# Fitting a minibinder to a CCDC81 HU domain

How can a small protein grip a surface where greasy and charged side chains lie side by side? That is the problem posed by our target, a CCDC81 HU domain-containing protein from Araneoidea. Every structure and outcome here is computed, with no lab measurement behind it.

Target: MKSIEEVFKEAAELPYSLMGKEITMEDAVTIWKAVGKFIRYYLQQDKHVILPNIGKFYVQEVKIPVAHNPARCLCRKRLVFQISSQLALNFRIKFSPDQIEDPNPQIRVNRSTVSCLCHKPRFKVDLCLREIVAYVFDRLAAKIPVQLPFTGIGVLIIKGETYRMLFDDRFTTKIEEADCIKEIL

Starting binder, 63 residues: MSKYGLTKREERIGKKIVEHAIKNIKDKRILFIRLNLMAGLYGEDPEGFKAFQYDYYDEIMSQ

Backbone model:
Amino acid sequence: MKSIEEVFKEAAELPYSLMGKEITMEDAVTIWKAVGKFIRYYLQQDKHVILPNIGKFYVQEVKIPVAHNPARCLCRKRLVFQISSQLALNFRIKFSPDQIEDPNPQIRVNRSTVSCLCHKPRFKVDLCLREIVAYVFDRLAAKIPVQLPFTGIGVLIIKGETYRMLFDDRFTTKIEEADCIKEIL
Amino acid sequence: MSKYGLTKREERIGKKIVEHAIKNIKDKRILFIRLNLMAGLYGEDPEGFKAFQYDYYDEIMSQ
Repeated sequence: MKSIEEVFKEAAELPYSLMGKEITMEDAVTIWKAVGKFIRYYLQQDKHVILPNIGKFYVQEVKIPVAHNPARCLCRKRLVFQISSQLALNFRIKFSPDQIEDPNPQIRVNRSTVSCLCHKPRFKVDLCLREIVAYVFDRLAAKIPVQLPFTGIGVLIIKGETYRMLFDDRFTTKIEEADCIKEIL
Repeated sequence: MSKYGLTKREERIGKKIVEHAIKNIKDKRILFIRLNLMAGLYGEDPEGFKAFQYDYYDEIMSQ
């Protein structure tokens, strides 16, 4: 699997890239790890976490009826990634639209919070995020597969007309276990 | 003072984006999709950045 260091090295090869010019590779990696911390923190609070121009992470609750008591269900949580509609429509990637009626709150990756988490200026956080998005646009426009690692979460793979998120097993275990039996109303 | 409202830094970046796209993207539909997306990323005013990119594209392609 491609490392985030390899992603930033490849991004720096683009002629319009600010990698290695206005932000160091070391800072970019530190910032990206902080983005991963932000996403993990809010996913554990059942929030939908939006990374603009890339996609949304959320936890889906699945209710399974208990066999001998139809008024009760087993609630199980699953990690889900939904690619941004911008990417899917522009680059003809197949996706199922998310249902926006989910009552759980949405939060966008906040540049100021990431800045505090990694102790880097906000303008560097903004540059780092912009460079990642530009890298993804460039690879998809050139029809080259994307592998974008999210530290402690998983790896986004976009190839051809499809995508998938390969979630990290340890993080998945924390999220996807059955929690309780609830009354079905 | 740019007629597109772009800084000199924005114009330099925009030129590099267009030049790279022409060299590496053969599908014209995908090329302009990329230019539009990049204007949203790098432009303080995405419409001005987009207009600059389109005019620069036309300038290069007319040579």

The binder's first two helices meet a site that includes the target's Y16, F137 and D138. We compare each variant with the parent, the best design so far, and carry a mutation forward only if it ranks higher.

## 1. N36D

We begin in the binder's second helix, where N36 makes no lasting target contact. With aspartate, the variant ranks lower. D36 finds no partner either, so the contacts leave this loss unexplained.

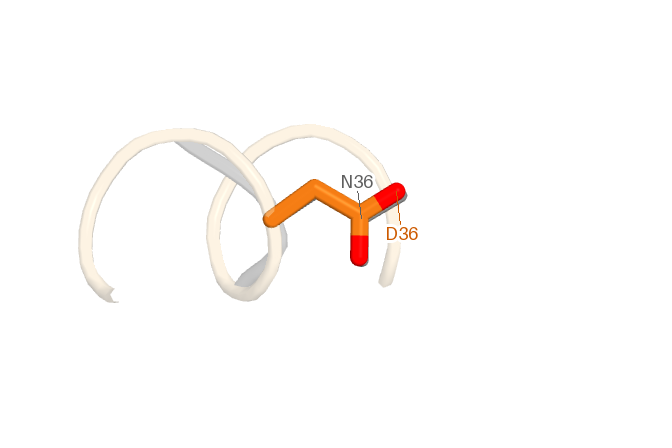
N36D, with no target residue near enough to draw; close-ups show old side chains in gray, new ones in orange and target residues in blue. Dashes in these pictures mark polar contacts in a single prediction; some don't hold up in repeat predictions, and the text doesn't count them.

## 2. G43A

G43, in the loop after that helix, also lacks a steady partner. Adding a methyl group is computed to be strongly unfavorable. No reliable complex emerges, perhaps because the turn needs a backbone shape that glycine adopts more easily.

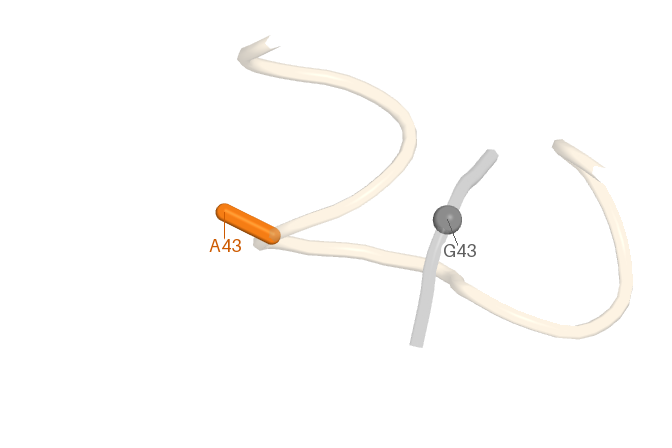
G43A laid onto the parent's pose, with no target residue near enough to draw.

## 3. H20W

In the first helix, H20 touches the target's L14, P15 and Y16 and hydrogen-bonds to D138. Tryptophan ranks far lower. It reaches the same neighbors but loses the hydrogen bond, which suggests that extra ring surface cannot replace that polar link.

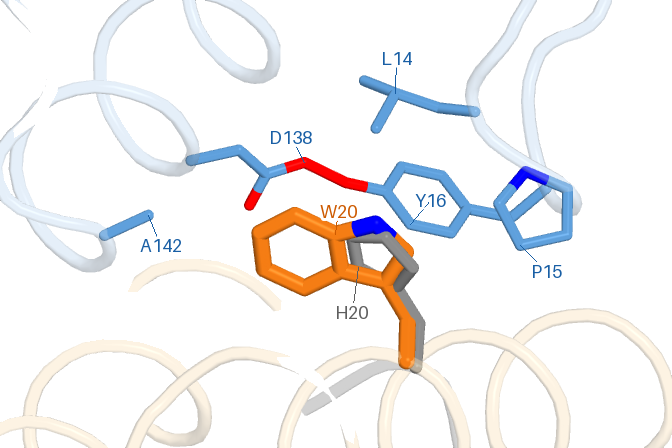
H20W with target residues L14, P15, Y16, D138 and A142.

## 4. M38K

M38, on the second helix, nestles among the target's Y16, A134 and F137. Lysine sharply reduces predicted binding. The binder's placement becomes uncertain, probably because burying a charge among these side chains costs too much.

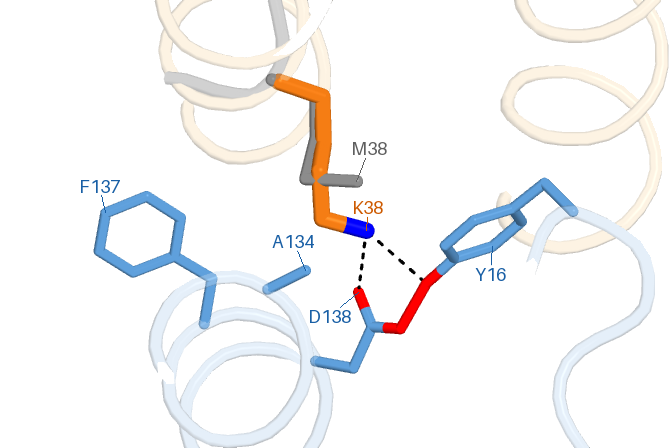
M38K with target residues Y16, A134, F137 and D138.

## 5. I30L

Earlier in that helix, I30 rests against the target's A141. Its isomer leucine ranks lower. L30 only grazes the target's N90, F91, A141 and K143, while binder L37 loses Q86 and binder Y42 loses R130. Moving the branch apparently loosens the fit along the helix.

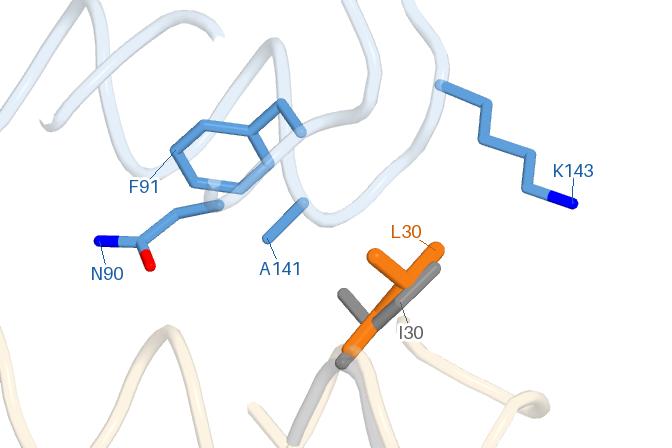
I30L with target residues N90, F91, A141 and K143.

## 6. I17L

Now the same swap in the first helix, where I17 touches the target's Y16. Predicted binding is greatly improved, and this variant becomes the parent. L17 still meets Y16, which gains contact with binder Y42 and loses its hydrogen bond to binder R34. Leucine may let the binder settle better around this tyrosine, and it generally suits helices better too.

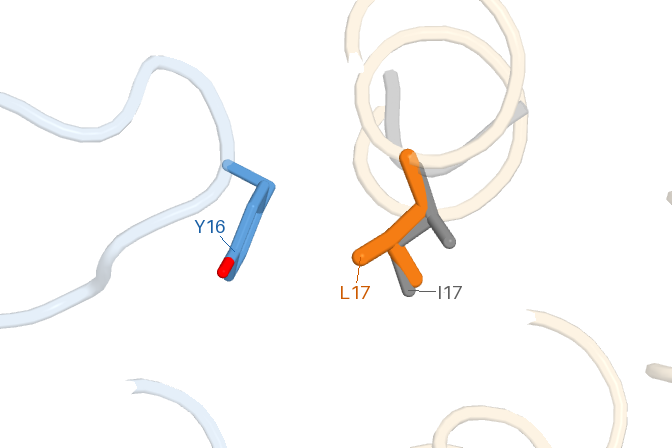
I17L with target residue Y16.

## 7. L37Y

L37, midway along the second helix, contacts the target's Q86, F91 and F137. Tyrosine here ranks far below the parent. It keeps F137 and hydrogen-bonds to the target's N53, but abandons Q86 and F91. Binder R34 also loses A141, and binder L41 loses F137, suggesting that the ring is too bulky.

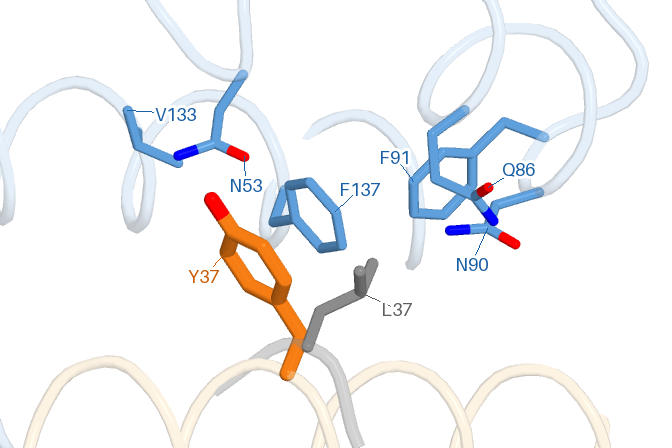
L37Y with target residues N53, Q86, N90, F91, V133 and F137.

## 8. R29F

Near the start of that helix, R29 lies close to another positive charge, the target's R92. Phenylalanine in its place is computed to be highly unfavorable. F29 holds no steady target contact, and the contacts do not explain the drop. An exposed greasy ring may simply suit this position poorly.

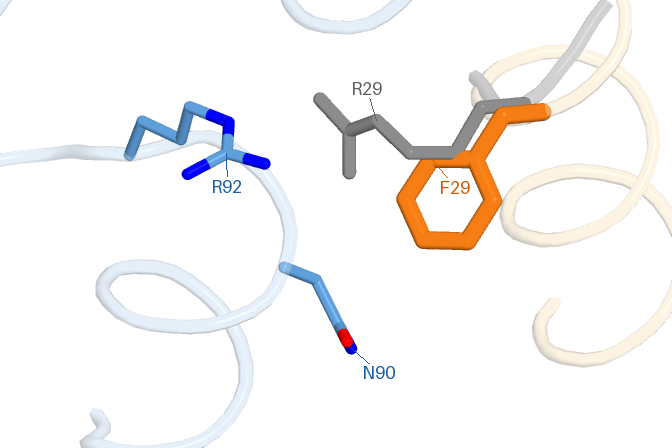
R29F with target residues N90 and R92.

## 9. R34F

R34, also in the second helix, forms a salt bridge with the target's D138 and touches A141. The phenylalanine variant ranks higher, giving us a parent with I17L+R34F. The ring lies against the target's Y16, F137, D138 and A141, and binder Y42 picks up L18. Filling this largely nonpolar space seems worth more than the salt bridge.

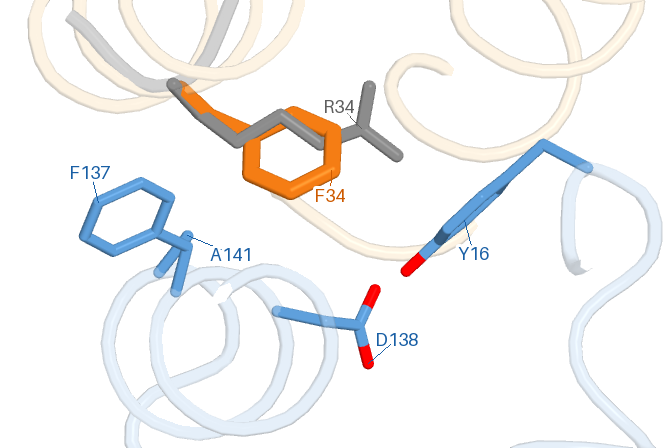
R34F with target residues Y16, F137, D138 and A141.

## 10. Y42E

Y42 ends the second helix, touching the target's Y16, L18, R130 and A134 and hydrogen-bonding to E131. With glutamate, predicted binding is greatly reduced. The complex has no dependable arrangement, plausibly because the ring's packing is gone and a negative charge now faces E131.

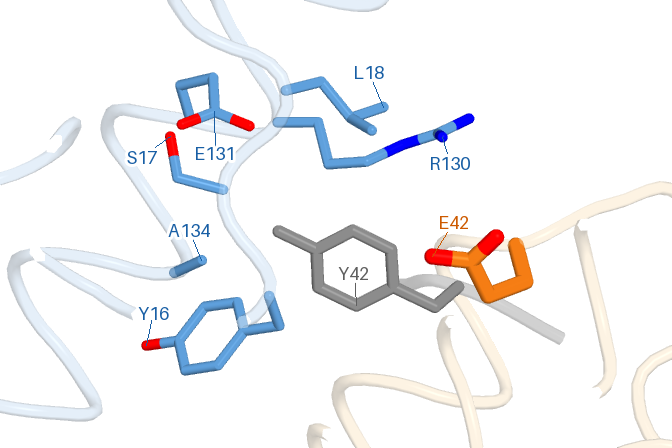
Y42E with target residues Y16, S17, L18, R130, E131 and A134.

## 11. F34I

We return to F34, seated among the target's Y16, F137, D138 and A141. Isoleucine ranks much lower. No convincing pose is found. Being hydrophobic appears insufficient: this short, branched side chain probably lacks the reach of phenylalanine or arginine.

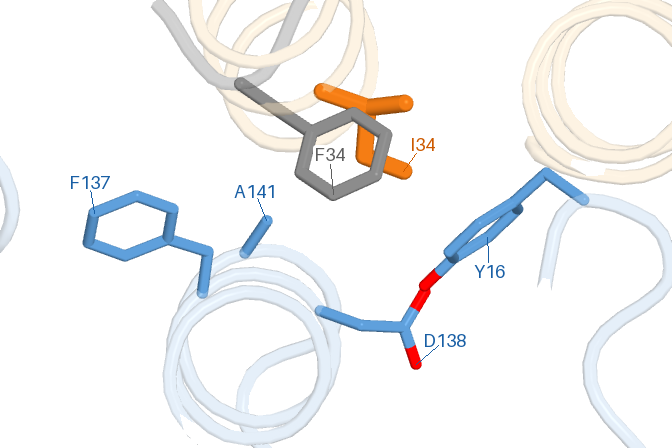
F34I laid onto the parent's pose, with target residues Y16, F137, D138 and A141.

## 12. R9A

R9, early in the first helix, makes a salt bridge with the target's E22 but also sits near its R130. Trimming it to alanine leaves predicted binding essentially unchanged, so the parent stays. A9 has no steady partner, while binder I33 gains the target's F91. The lost attraction and repulsion may roughly cancel.

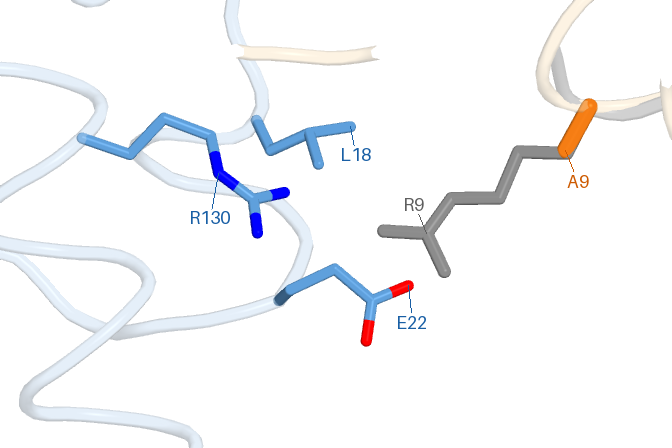
R9A with target residues L18, E22 and R130.

## 13. L37F

Next, phenylalanine replaces L37 and its contacts with the target's Q86, F91 and F137. The change is computed to be very unfavorable. The binder shifts, with F37 against the target's N53, V133 and F137. Binder M38 loses Y16 and F137, and binder L41 loses F137. Since tyrosine also ranks far lower, the ring itself is the likely trouble.

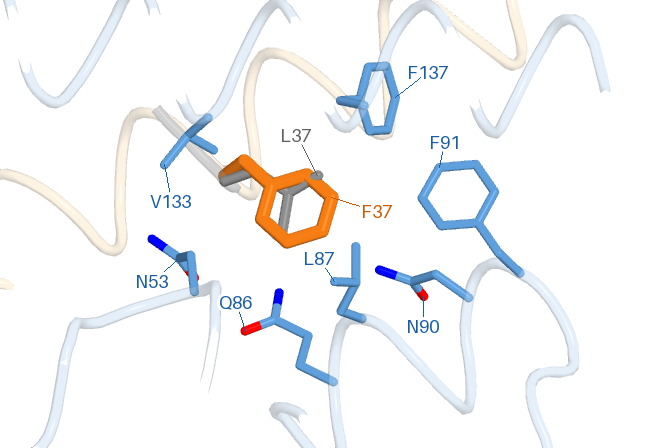
L37F, with the old binder laid onto the new pose, beside target residues N53, Q86, L87, N90, F91, V133 and F137.

## 14. L41M

L41, late in the second helix, leans on the target's R130, V133, A134 and F137. Methionine ranks about level, and we keep leucine. M41 gives up A134 but makes a backbone hydrogen bond with R130, while binder L37 loses Q86 and binder Y42 loses R130. A flexible nonpolar chain seems to cover this patch about as well.

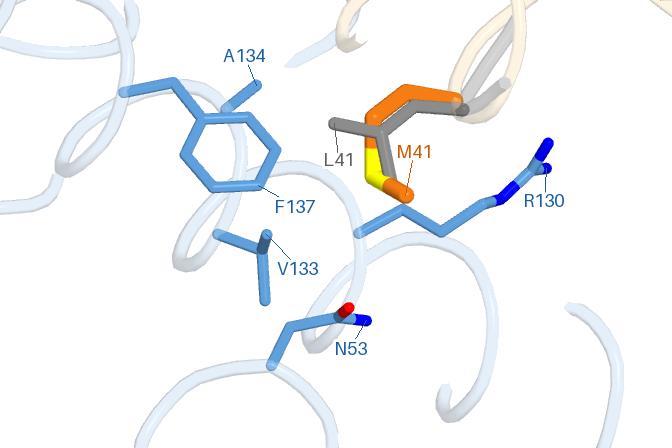
L41M with target residues N53, R130, V133, A134 and F137.

## 15. H20L

In the current parent, H20 touches the target's P15, Y16 and D138, still hydrogen-bonding to the aspartate. Predicted binding is heavily reduced with leucine. The binder cannot be placed reliably. Leucine's side chain offers no hydrogen bond, so, as with tryptophan, losing the link to D138 is a likely cause.

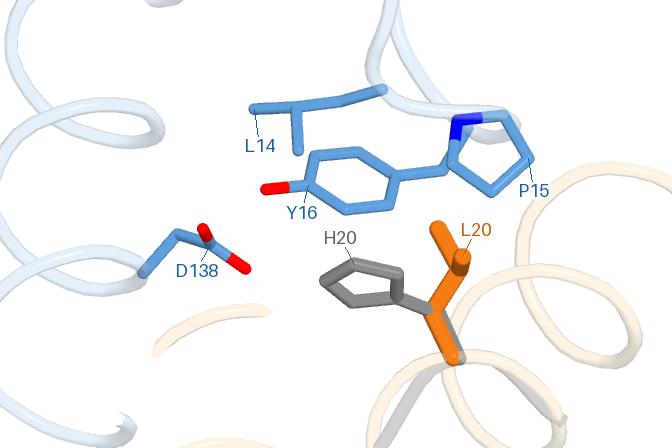
H20L laid onto the parent's pose, with target residues L14, P15, Y16 and D138.

## 16. F34V

Here valine takes the place of F34 against the target's Y16, F137, D138 and A141. The variant ranks far lower. As with isoleucine, no trustworthy complex appears. Both branch close to the backbone, so they probably underfill the space and may also strain the helix.

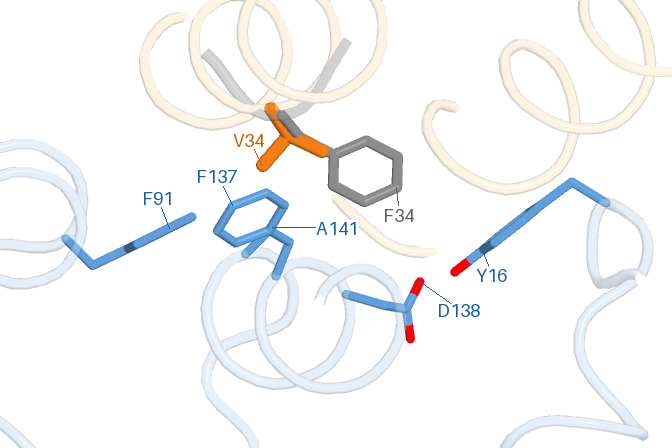
F34V laid onto the parent's pose, with target residues Y16, F91, F137, D138 and A141.

## What this target wants

The best design overall is I17L+R34F, which ranks far above the start and has a confidently predicted interface.

Final binder: MSKYGLTKREERIGKKLVEHAIKNIKDKRILFIFLNLMAGLYGEDPEGFKAFQYDYYDEIMSQ

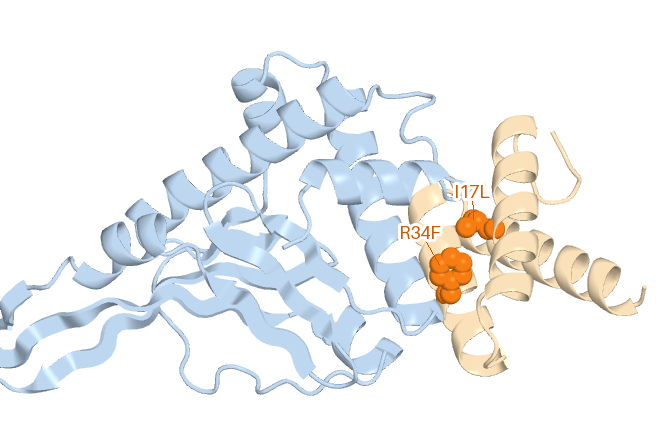
The final complex, with the target pale blue, the binder pale orange and the side chains changed from the start as orange spheres.

The predictions favor close nonpolar packing around the target's Y16 and F137. On the binder, that means leucine at 17, phenylalanine at 34, leucine at 37, methionine at 38 and leucine or methionine at 41, with isoleucine at 30 against the target's A141. They also favor rings that both pack and hydrogen-bond: binder H20 to the target's D138, and binder Y42 to its E131. Salt bridges appear less important, since binder R9 is dispensable and phenylalanine outranks arginine at 34.

The same predictions argue against lysine at 38, glutamate at 42, aromatic rings at 37, short branched side chains at 34, and replacements for H20 that lose its hydrogen bond. They also favor leaving binder R29, N36 and G43 alone, because a residue can matter even when it makes no obvious favorable contact with the target.